The surface that the binder covered was formed by two target helices and their adjoining loops, with a hydrophobic patch of isoleucine, valine and proline side chains flanked by acidic residues. It belonged to a TssQ family T6SS-associated lipoprotein from a Burkholderiales bacterium. All structures and binding outcomes here were computed by a structure prediction model, and none was measured in an assay.

Target sequence: MRGRRRAGAYLLLSLAAGCATTAAIEPSPEVVALFWGIGKPDLTSGIKRYQDGDYVAAKYYLTSALASGLVVDQDRVTAHKYLAFLYCAEGDIKLCYDEFVIALDIDRGFTLAPSEASHPVWGVVFDDLKSGADEEIDAPRN

Starting minibinder, 63 residues: MTKEEILKKVIELGKDPNPENTKALIKLVIRNPDMSEESREIAKEIIKKHHKEMEEIIKELKQ

A model of the two together, with the target as the first chain:
């Protein structure tokens, strides 16, 4: 009696619960750690805290994400980008610059979105970094 | 540049806070990683203040 009706109940649940089906495909913490790294939840939290203007918490979570480990190179680039923004917002130009260098070491094609690149502090730092790299290649003859 | 020359330049650029002087100050910091701690702290506070002022302007324009 119980076994024969459960097949129909599963079909009904599948048809009626698109949101429940979506929730059923979310990966376990173990799967997240394996494919994205132990630090992936902290990266997500760090970005959220940055967006909320909680720069102290954002820095904590972004640093923790990198220390715990991020498997995907683009996630590591993203973490270093946001750390650069936080250091530049504090006026820590050296640390801001160093974080952009690390991001470029991971991904040579890394660039800022147009809205980010126009920023009066980290836009200037990033532009100088890109221009300085070109001039160092060509400069020393004089 | 000597550390005294760098400090003098940081103070000069800080006296007239405009976008061009702030850009010059940022570049001065990048080019002089060995600047004195006094020069570094003064530059840091000027740049931090500029960032805060620009964020307030952007916020007002969005409203």
């Amino acid at each position: 009696m119980r076994g024969r009706r459960r097949a129909g109940a599963y079909l009904l649940l599948s048809l009626a619960a698109g949101c429940a089906t979506t929730a059923a495909i979310e990966p376990s913490p173990e799967v997240v750690a394996l494919f994205w790294g132990i630090g992936k939840p902290d990266l997500t939290s760090g970005i959220k805290r940055y967006q909320d203007g909680d720069y102290v918490a954002a820095k904590y979570y972004l640093t923790s994400a990198l220390a715990s480990g991020l498997v995907v190179d683009q996630d590591r680039v993203t973490a270093h980008k946001y750390l650069a923004f936080l250091y530049c917002a504090e006026g820590d130009i050296k640390l801001c610059y160093d974080e952009f260098v690390i991001a470029l070491d991971i991904d040579r094609g890394f660039t800022l979105a147009p809205s980010e690149a126009s920023h009066p502090v980290w836009g200037v730092v990033f532009d100088d970094l890109k221009s300085g790299a070109d001039e160092e290649i060509d400069a020393p003859r004089n | 540049m000597t550390k005294e020359e760098i400090l003098k330049k940081v103070i000069e650029l800080g006296k007239d806070p405009n976008p061009e002087n702030t850009k010059a100050l940022i570049k001065l910091v990048i080019r002089n990683p060995d600047m004195s701690e006094e020069s570094r702290e003064i530059a840091k506070e000027i740049i931090k203040k500029h960032h805060k002022e620009m964020e307030e302007i952007i916020k007002e324009l969005k409203q």

From helix 2 of the binder, I26, V29 and I30 gathered around target I93, while K23 lay against target V124, and K27 and R31 reached target D128. Binder helix 3 ran past target A89, E90 and G91 and the target loop carrying H119, P120 and V121. A script chose the mutations, and each variant was made from and compared with the parent sequence, meaning the best design up to that point.

The first variant carried H51→N in binder helix 3, where the histidine had rested against target A89 and H119. Per the model, the mutation probably lowered affinity a great deal. The variant could not be placed reliably on the target. Possibly the small amide failed to fill the space that the ring had occupied. The starting design remained the parent sequence.

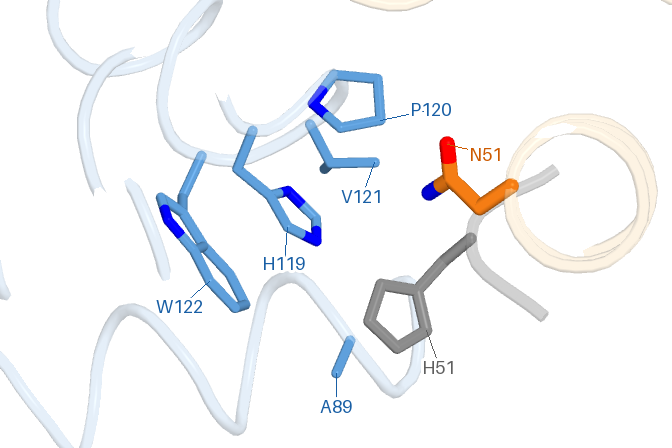
H51→N beside target A89, H119, P120, V121 and W122, with the old side chain in gray, the new one in orange and target residues in blue. Here and below, any dashes link polar atoms that lie close in one sampled model; the description keeps to bonds found in a majority of the models.

R31→M replaced a helix 2 arginine that had formed a salt bridge with target D128. For predicted binding, the mutation was very harmful. No dependable complex emerged, plausibly because neutral methionine could not supply the charge pairing at this edge of the interface. R31 was kept.

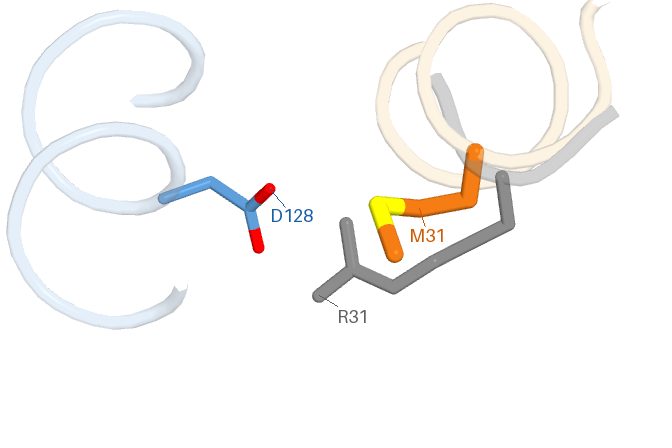
R31→M near target D128, with the variant laid onto the parent's pose.

K48→L changed a helix 3 lysine that had lain against target E90. The variant's computed affinity, set against the parent sequence, came out behind. Leucine still touched E90, so the cost may have come from removing a positive charge beside an acidic side chain. The mutation was dropped.

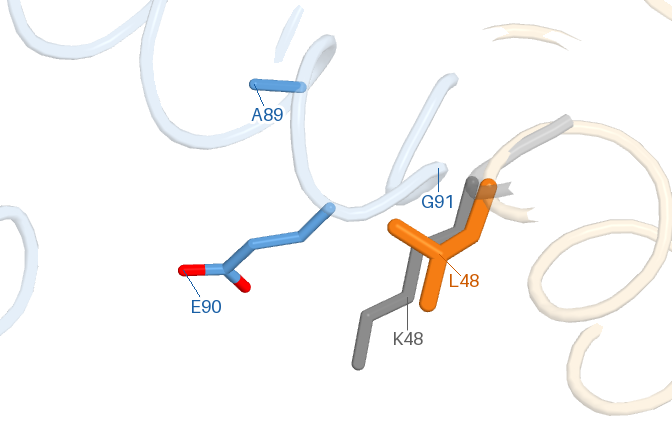
K48→L with target A89, E90 and G91.

I47→L moved the branch point of a helix 3 side chain that had fitted against target G91, I93 and V121. Predicted affinity relative to the parent sequence fell. Of those partners, leucine retained only I93, although binder I26 picked up target V125. Isoleucine's shape seemed to suit this hydrophobic spot better, and it stayed.

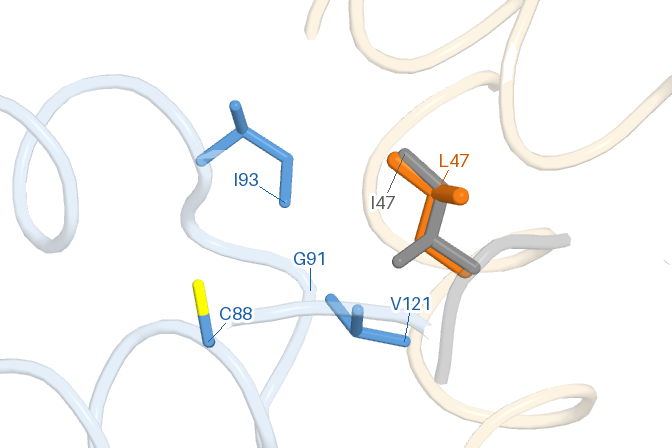
I47→L among target C88, G91, I93 and V121.

H51→P returned to the histidine that touched target A89 and H119. According to the model, it probably weakened binding severely, and it was discarded. The binder's position on the target became uncertain. Proline offered no aromatic ring and, lacking a backbone NH, may also have distorted helix 3.

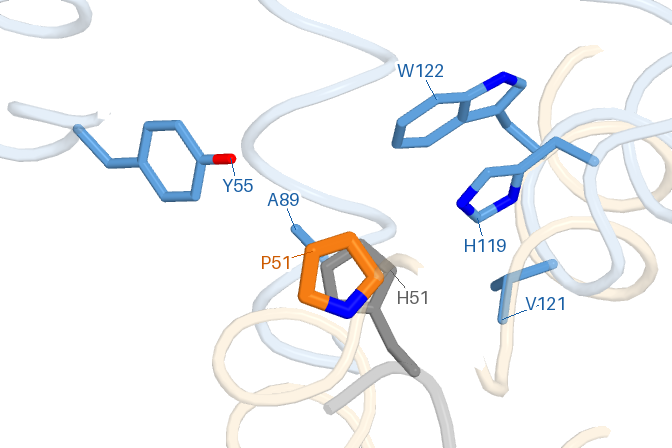
H51→P superimposed on the parent's pose, with target Y55, A89, H119, V121 and W122.

K9→E reversed a charge in helix 1, at a position with no consistent contact with the target. For modelled binding, the mutation was beneficial. The glutamate made no consistent contact either, so the interface offered no explanation for the gain. This variant became the parent sequence.

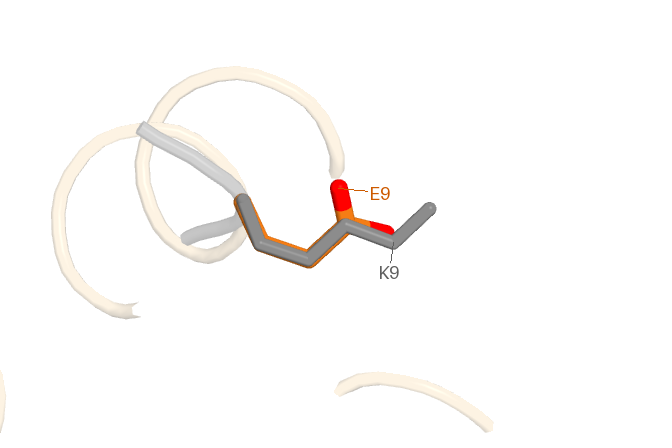
K9→E, with no target residue near enough to be drawn.

I26→L, M54→L and E55→D were made together. In helix 2, I26 had sat against target I93, V121 and V124. In helix 3, M54 had touched target H119 and P120, and binder E55 had hydrogen-bonded to target Y55. The variant's predicted affinity came out far behind that of the parent sequence, and none of the mutations was kept. Its bound arrangement was too uncertain to read. Altered hydrophobic packing or the shorter reach of aspartate could have been responsible, but the effects could not be separated.

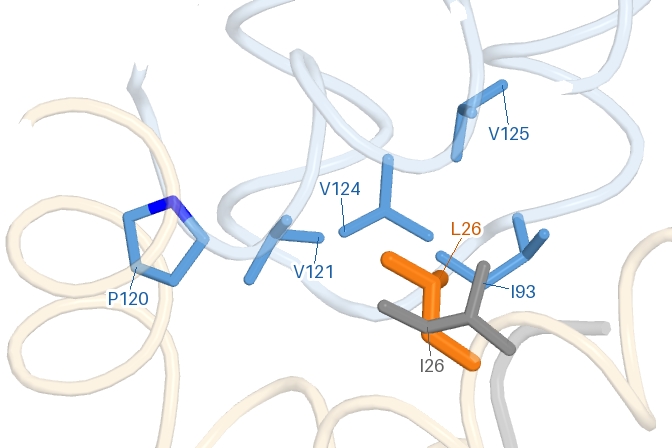
I26→L laid onto the parent's pose, with target I93, P120, V121, V124 and V125.

K23→W put an indole in place of the helix 2 lysine that had leaned on target V124. Computed affinity fell steeply, and the lysine was retained. The model found no convincing placement for the variant. A broad, rigid ring may have fitted poorly where a flexible, charged chain had lain.

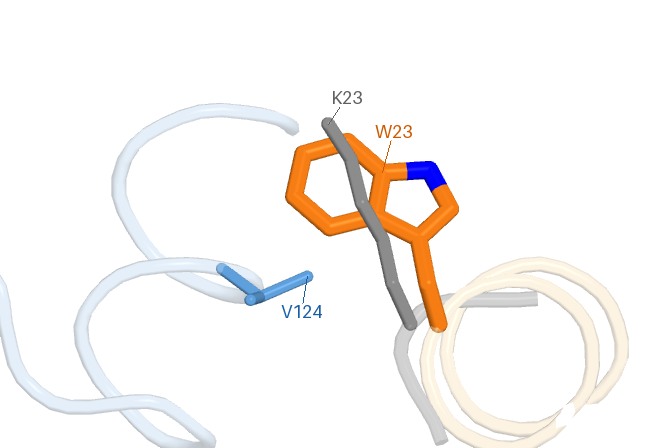
K23→W next to target V124.

R40→Q, K44→Y and K48→R changed one face of helix 3. In the parent sequence, R40 had grazed target K94, K44 had contacted target G91 and formed a salt bridge with target D92, and K48 had met target E90. Per the model, the combination probably reduced affinity greatly, so it was set aside. No contacts could be assigned with confidence. Loss of the salt bridge was one plausible cause, though no mutation was tested alone.

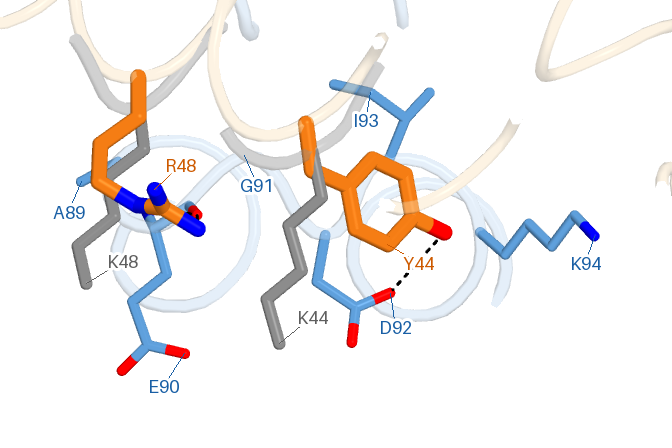
K44→Y and K48→R along target residues A89 through K94.

K23→P exchanged the lysine beside target V124 for proline. The mutation was very harmful to predicted binding and was not carried forward. The complex was poorly defined. Besides giving up the lysine's reach and charge, proline may have disturbed helix 2.

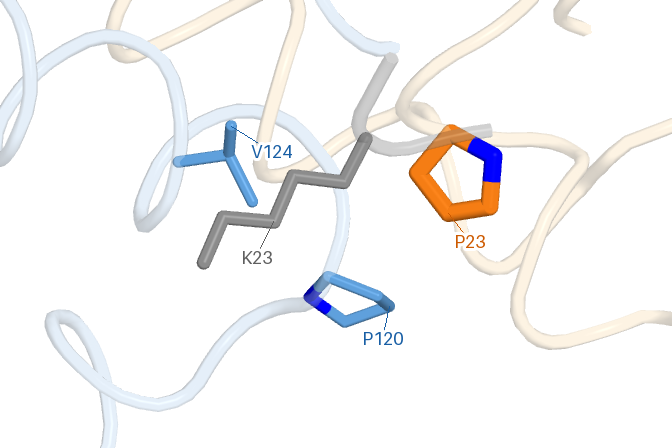
K23→P overlaid on the parent's pose, near target P120 and V124.

K23→F placed a phenyl ring at the same contact with target V124. Set against the parent sequence, the variant's expected affinity came out far behind, again without a trustworthy bound structure. Taken with tryptophan and proline, this suggested that lysine's flexibility or charge mattered more here than added hydrophobicity. K23 stayed.

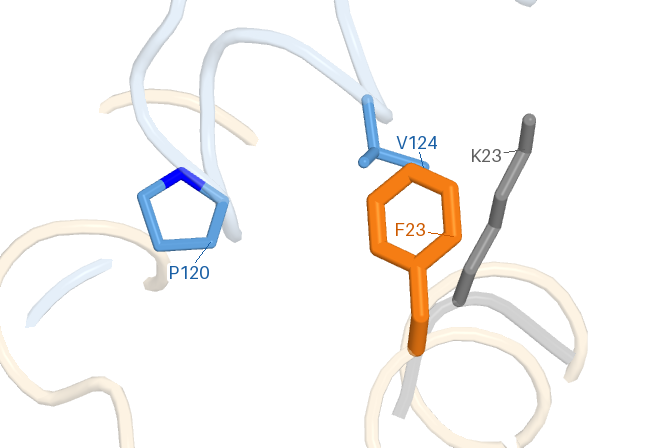
K23→F overlaid on the parent's pose, near target P120 and V124.

I47→V, M54→K and E55→L were combined in helix 3. I47 had contacted target G91, I93 and V121, M54 had covered target H119 and P120, and E55 had accepted a hydrogen bond from target Y55. Modelled affinity dropped sharply, and the parent sequence stood. The variant had no well-defined position on the target. A smaller side chain on the hydrophobic patch, a new charge by the loop and a leucine unable to make that hydrogen bond could each have contributed.

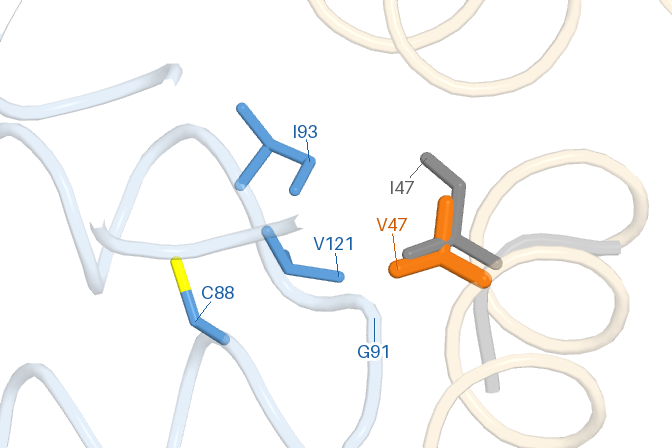
I47→V among target C88, G91, I93 and V121.

H51→D introduced an acid in place of the histidine, which in this parent sequence rested on target A89. The model indicated that the mutation probably lowered affinity by a wide margin. Aspartate hydrogen-bonded to target H119 and touched target V121, but binder E55 lost its hydrogen bond to target Y55. As with asparagine, a short polar group seemed a poor substitute for a ring, and the histidine was kept.

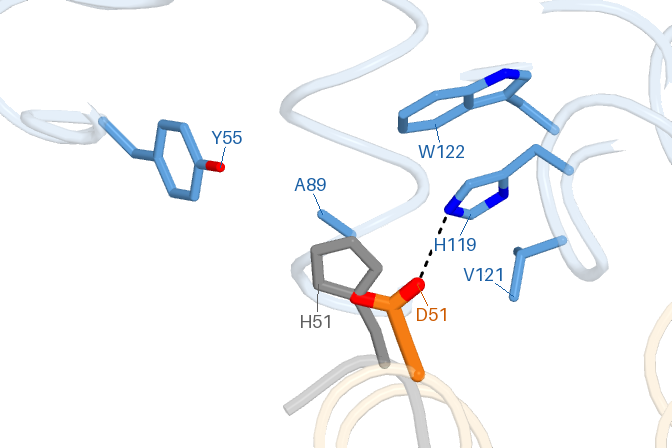
H51→D with target Y55, A89, H119, V121 and W122.

R40→F replaced the helix 3 arginine that had only brushed target K94. For predicted binding, the mutation was beneficial. Phenylalanine settled against target D92 and K94, and the backbone of binder P33 gained a hydrogen bond to K94. The ring likely gave the lysine's aliphatic stem a surface to lie on, while removing a like charge from its neighbourhood. F40 joined E9 in the parent sequence.

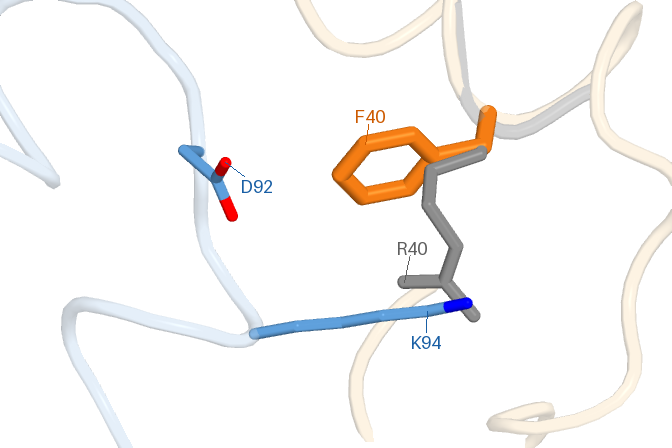
R40→F beside target D92 and K94.

F40→I swapped that ring, which lay against target D92 and K94, for a branched aliphatic group. The variant's computed affinity came out behind that of the parent sequence. Isoleucine made only glancing contact with K94, suggesting that hydrophobicity alone was insufficient without the ring's reach and flat face. F40 was retained.

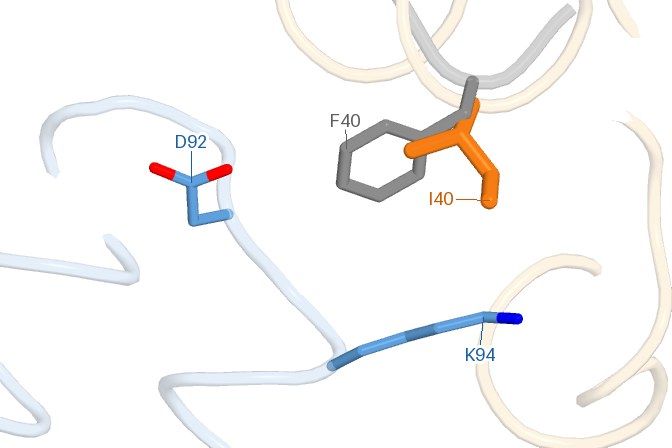
F40→I beside target D92 and K94.

H50→F, H51→Y and M54→Q were made together in helix 3. H50 had skimmed target P120 and V121, H51 had touched target A89, and M54 had lain on target P120. Predicted affinity relative to the parent sequence rose. F50 now pressed against target P120 and V121, while Y51 hydrogen-bonded to target Y55 and nestled among that residue and target A89, H119 and W122. Q54 maintained the contact with P120. Binder I47 lost touch with target V121, and binder E55 gave up its hydrogen bond to target Y55. Fuller coverage of the target loop may have explained the gain, but no single mutation could be credited. All three entered the parent sequence.

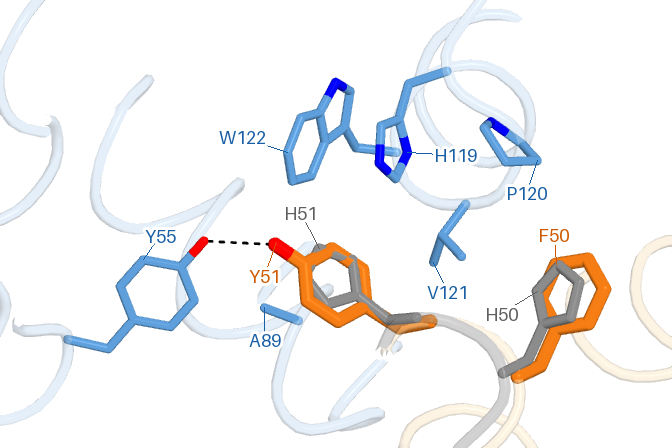
H51→Y and H50→F with target Y55, A89, H119, P120, V121 and W122.

P33→A altered the binder loop between helices 2 and 3, where the proline's backbone had hydrogen-bonded to target K94. Per the model, the mutation probably left affinity about the same. Alanine preserved the bond, as was reasonable for an interaction made through the main chain. The parent sequence kept P33.

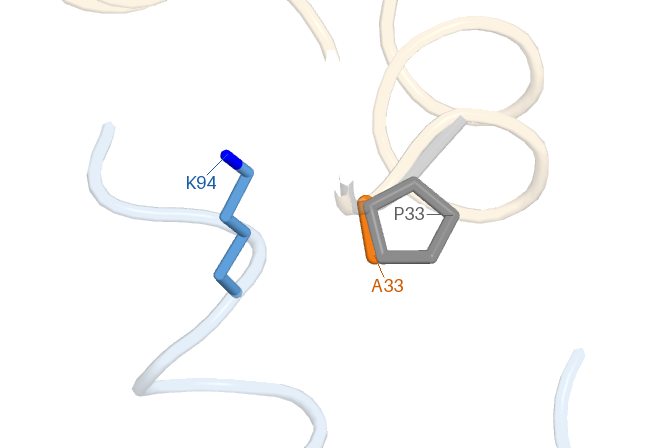
P33→A near target K94.

Y51→H restored histidine in place of the tyrosine that had hydrogen-bonded to target Y55 and also contacted target A89, H119 and W122. For predicted binding, the reversion was essentially inconsequential. Histidine touched only target A89, while binder I47 regained target V121. Either ring appeared adequate here, which suggested that the earlier gain owed more to F50, Q54 or both than to tyrosine's extra contacts. Y51 remained in the parent sequence.

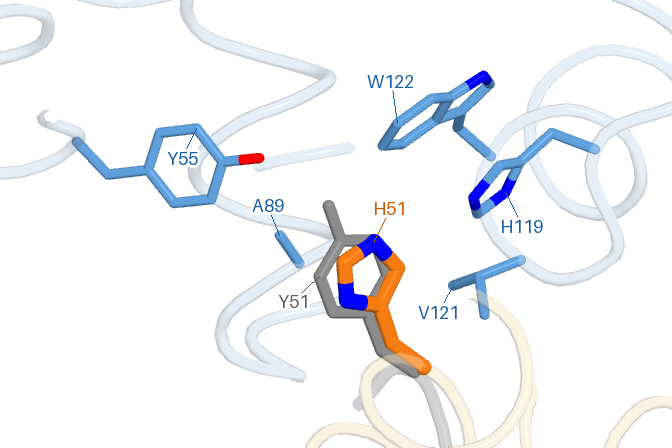
Y51→H with target Y55, A89, H119, V121 and W122.

The best design overall carried K9→E, R40→F, H50→F, H51→Y and M54→Q. It was predicted to bind far better than the starting design, and its interface was modelled with confidence.

Final sequence: MTKEEILKEVIELGKDPNPENTKALIKLVIRNPDMSEESFEIAKEIIKKFYKEQEEIIKELKQ

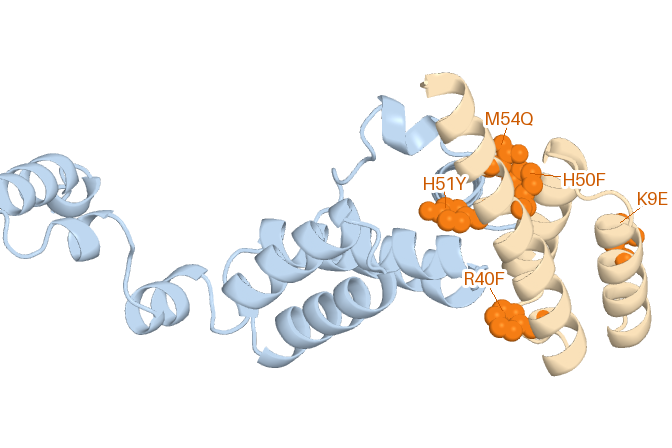
The whole final complex, with the target in pale blue, the binder in pale orange and the side chains that differ from the start as orange spheres.

The predictions favored a binder with a hydrophobic centre, in which I26, V29, I30 and I47 surrounded target I93 and the helix 2 isoleucines extended to the nearby target valines. At position 47, isoleucine was preferred to leucine. Around that centre they favored basic binder residues facing the target's acids: R31 at D128, K48 at E90 and, on weaker evidence from a combined variant, K44 at D92. Lysine was also preferred at binder position 23, against target V124.

Along helix 3, the predictions favored rings: phenylalanine at position 40 against target D92 and K94, and histidine or tyrosine at position 51 beside target A89. F50 and Q54 over target P120 were supported only jointly. Binder position 33 accepted proline or alanine for its backbone bond to target K94, and E9 helped for reasons the contacts did not reveal. The changes to avoid, as modelled, were short polar residues at position 51, aromatic residues at position 23, proline at either of those helical sites, and hydrophobic replacements for R31 or K48 at the acidic rim.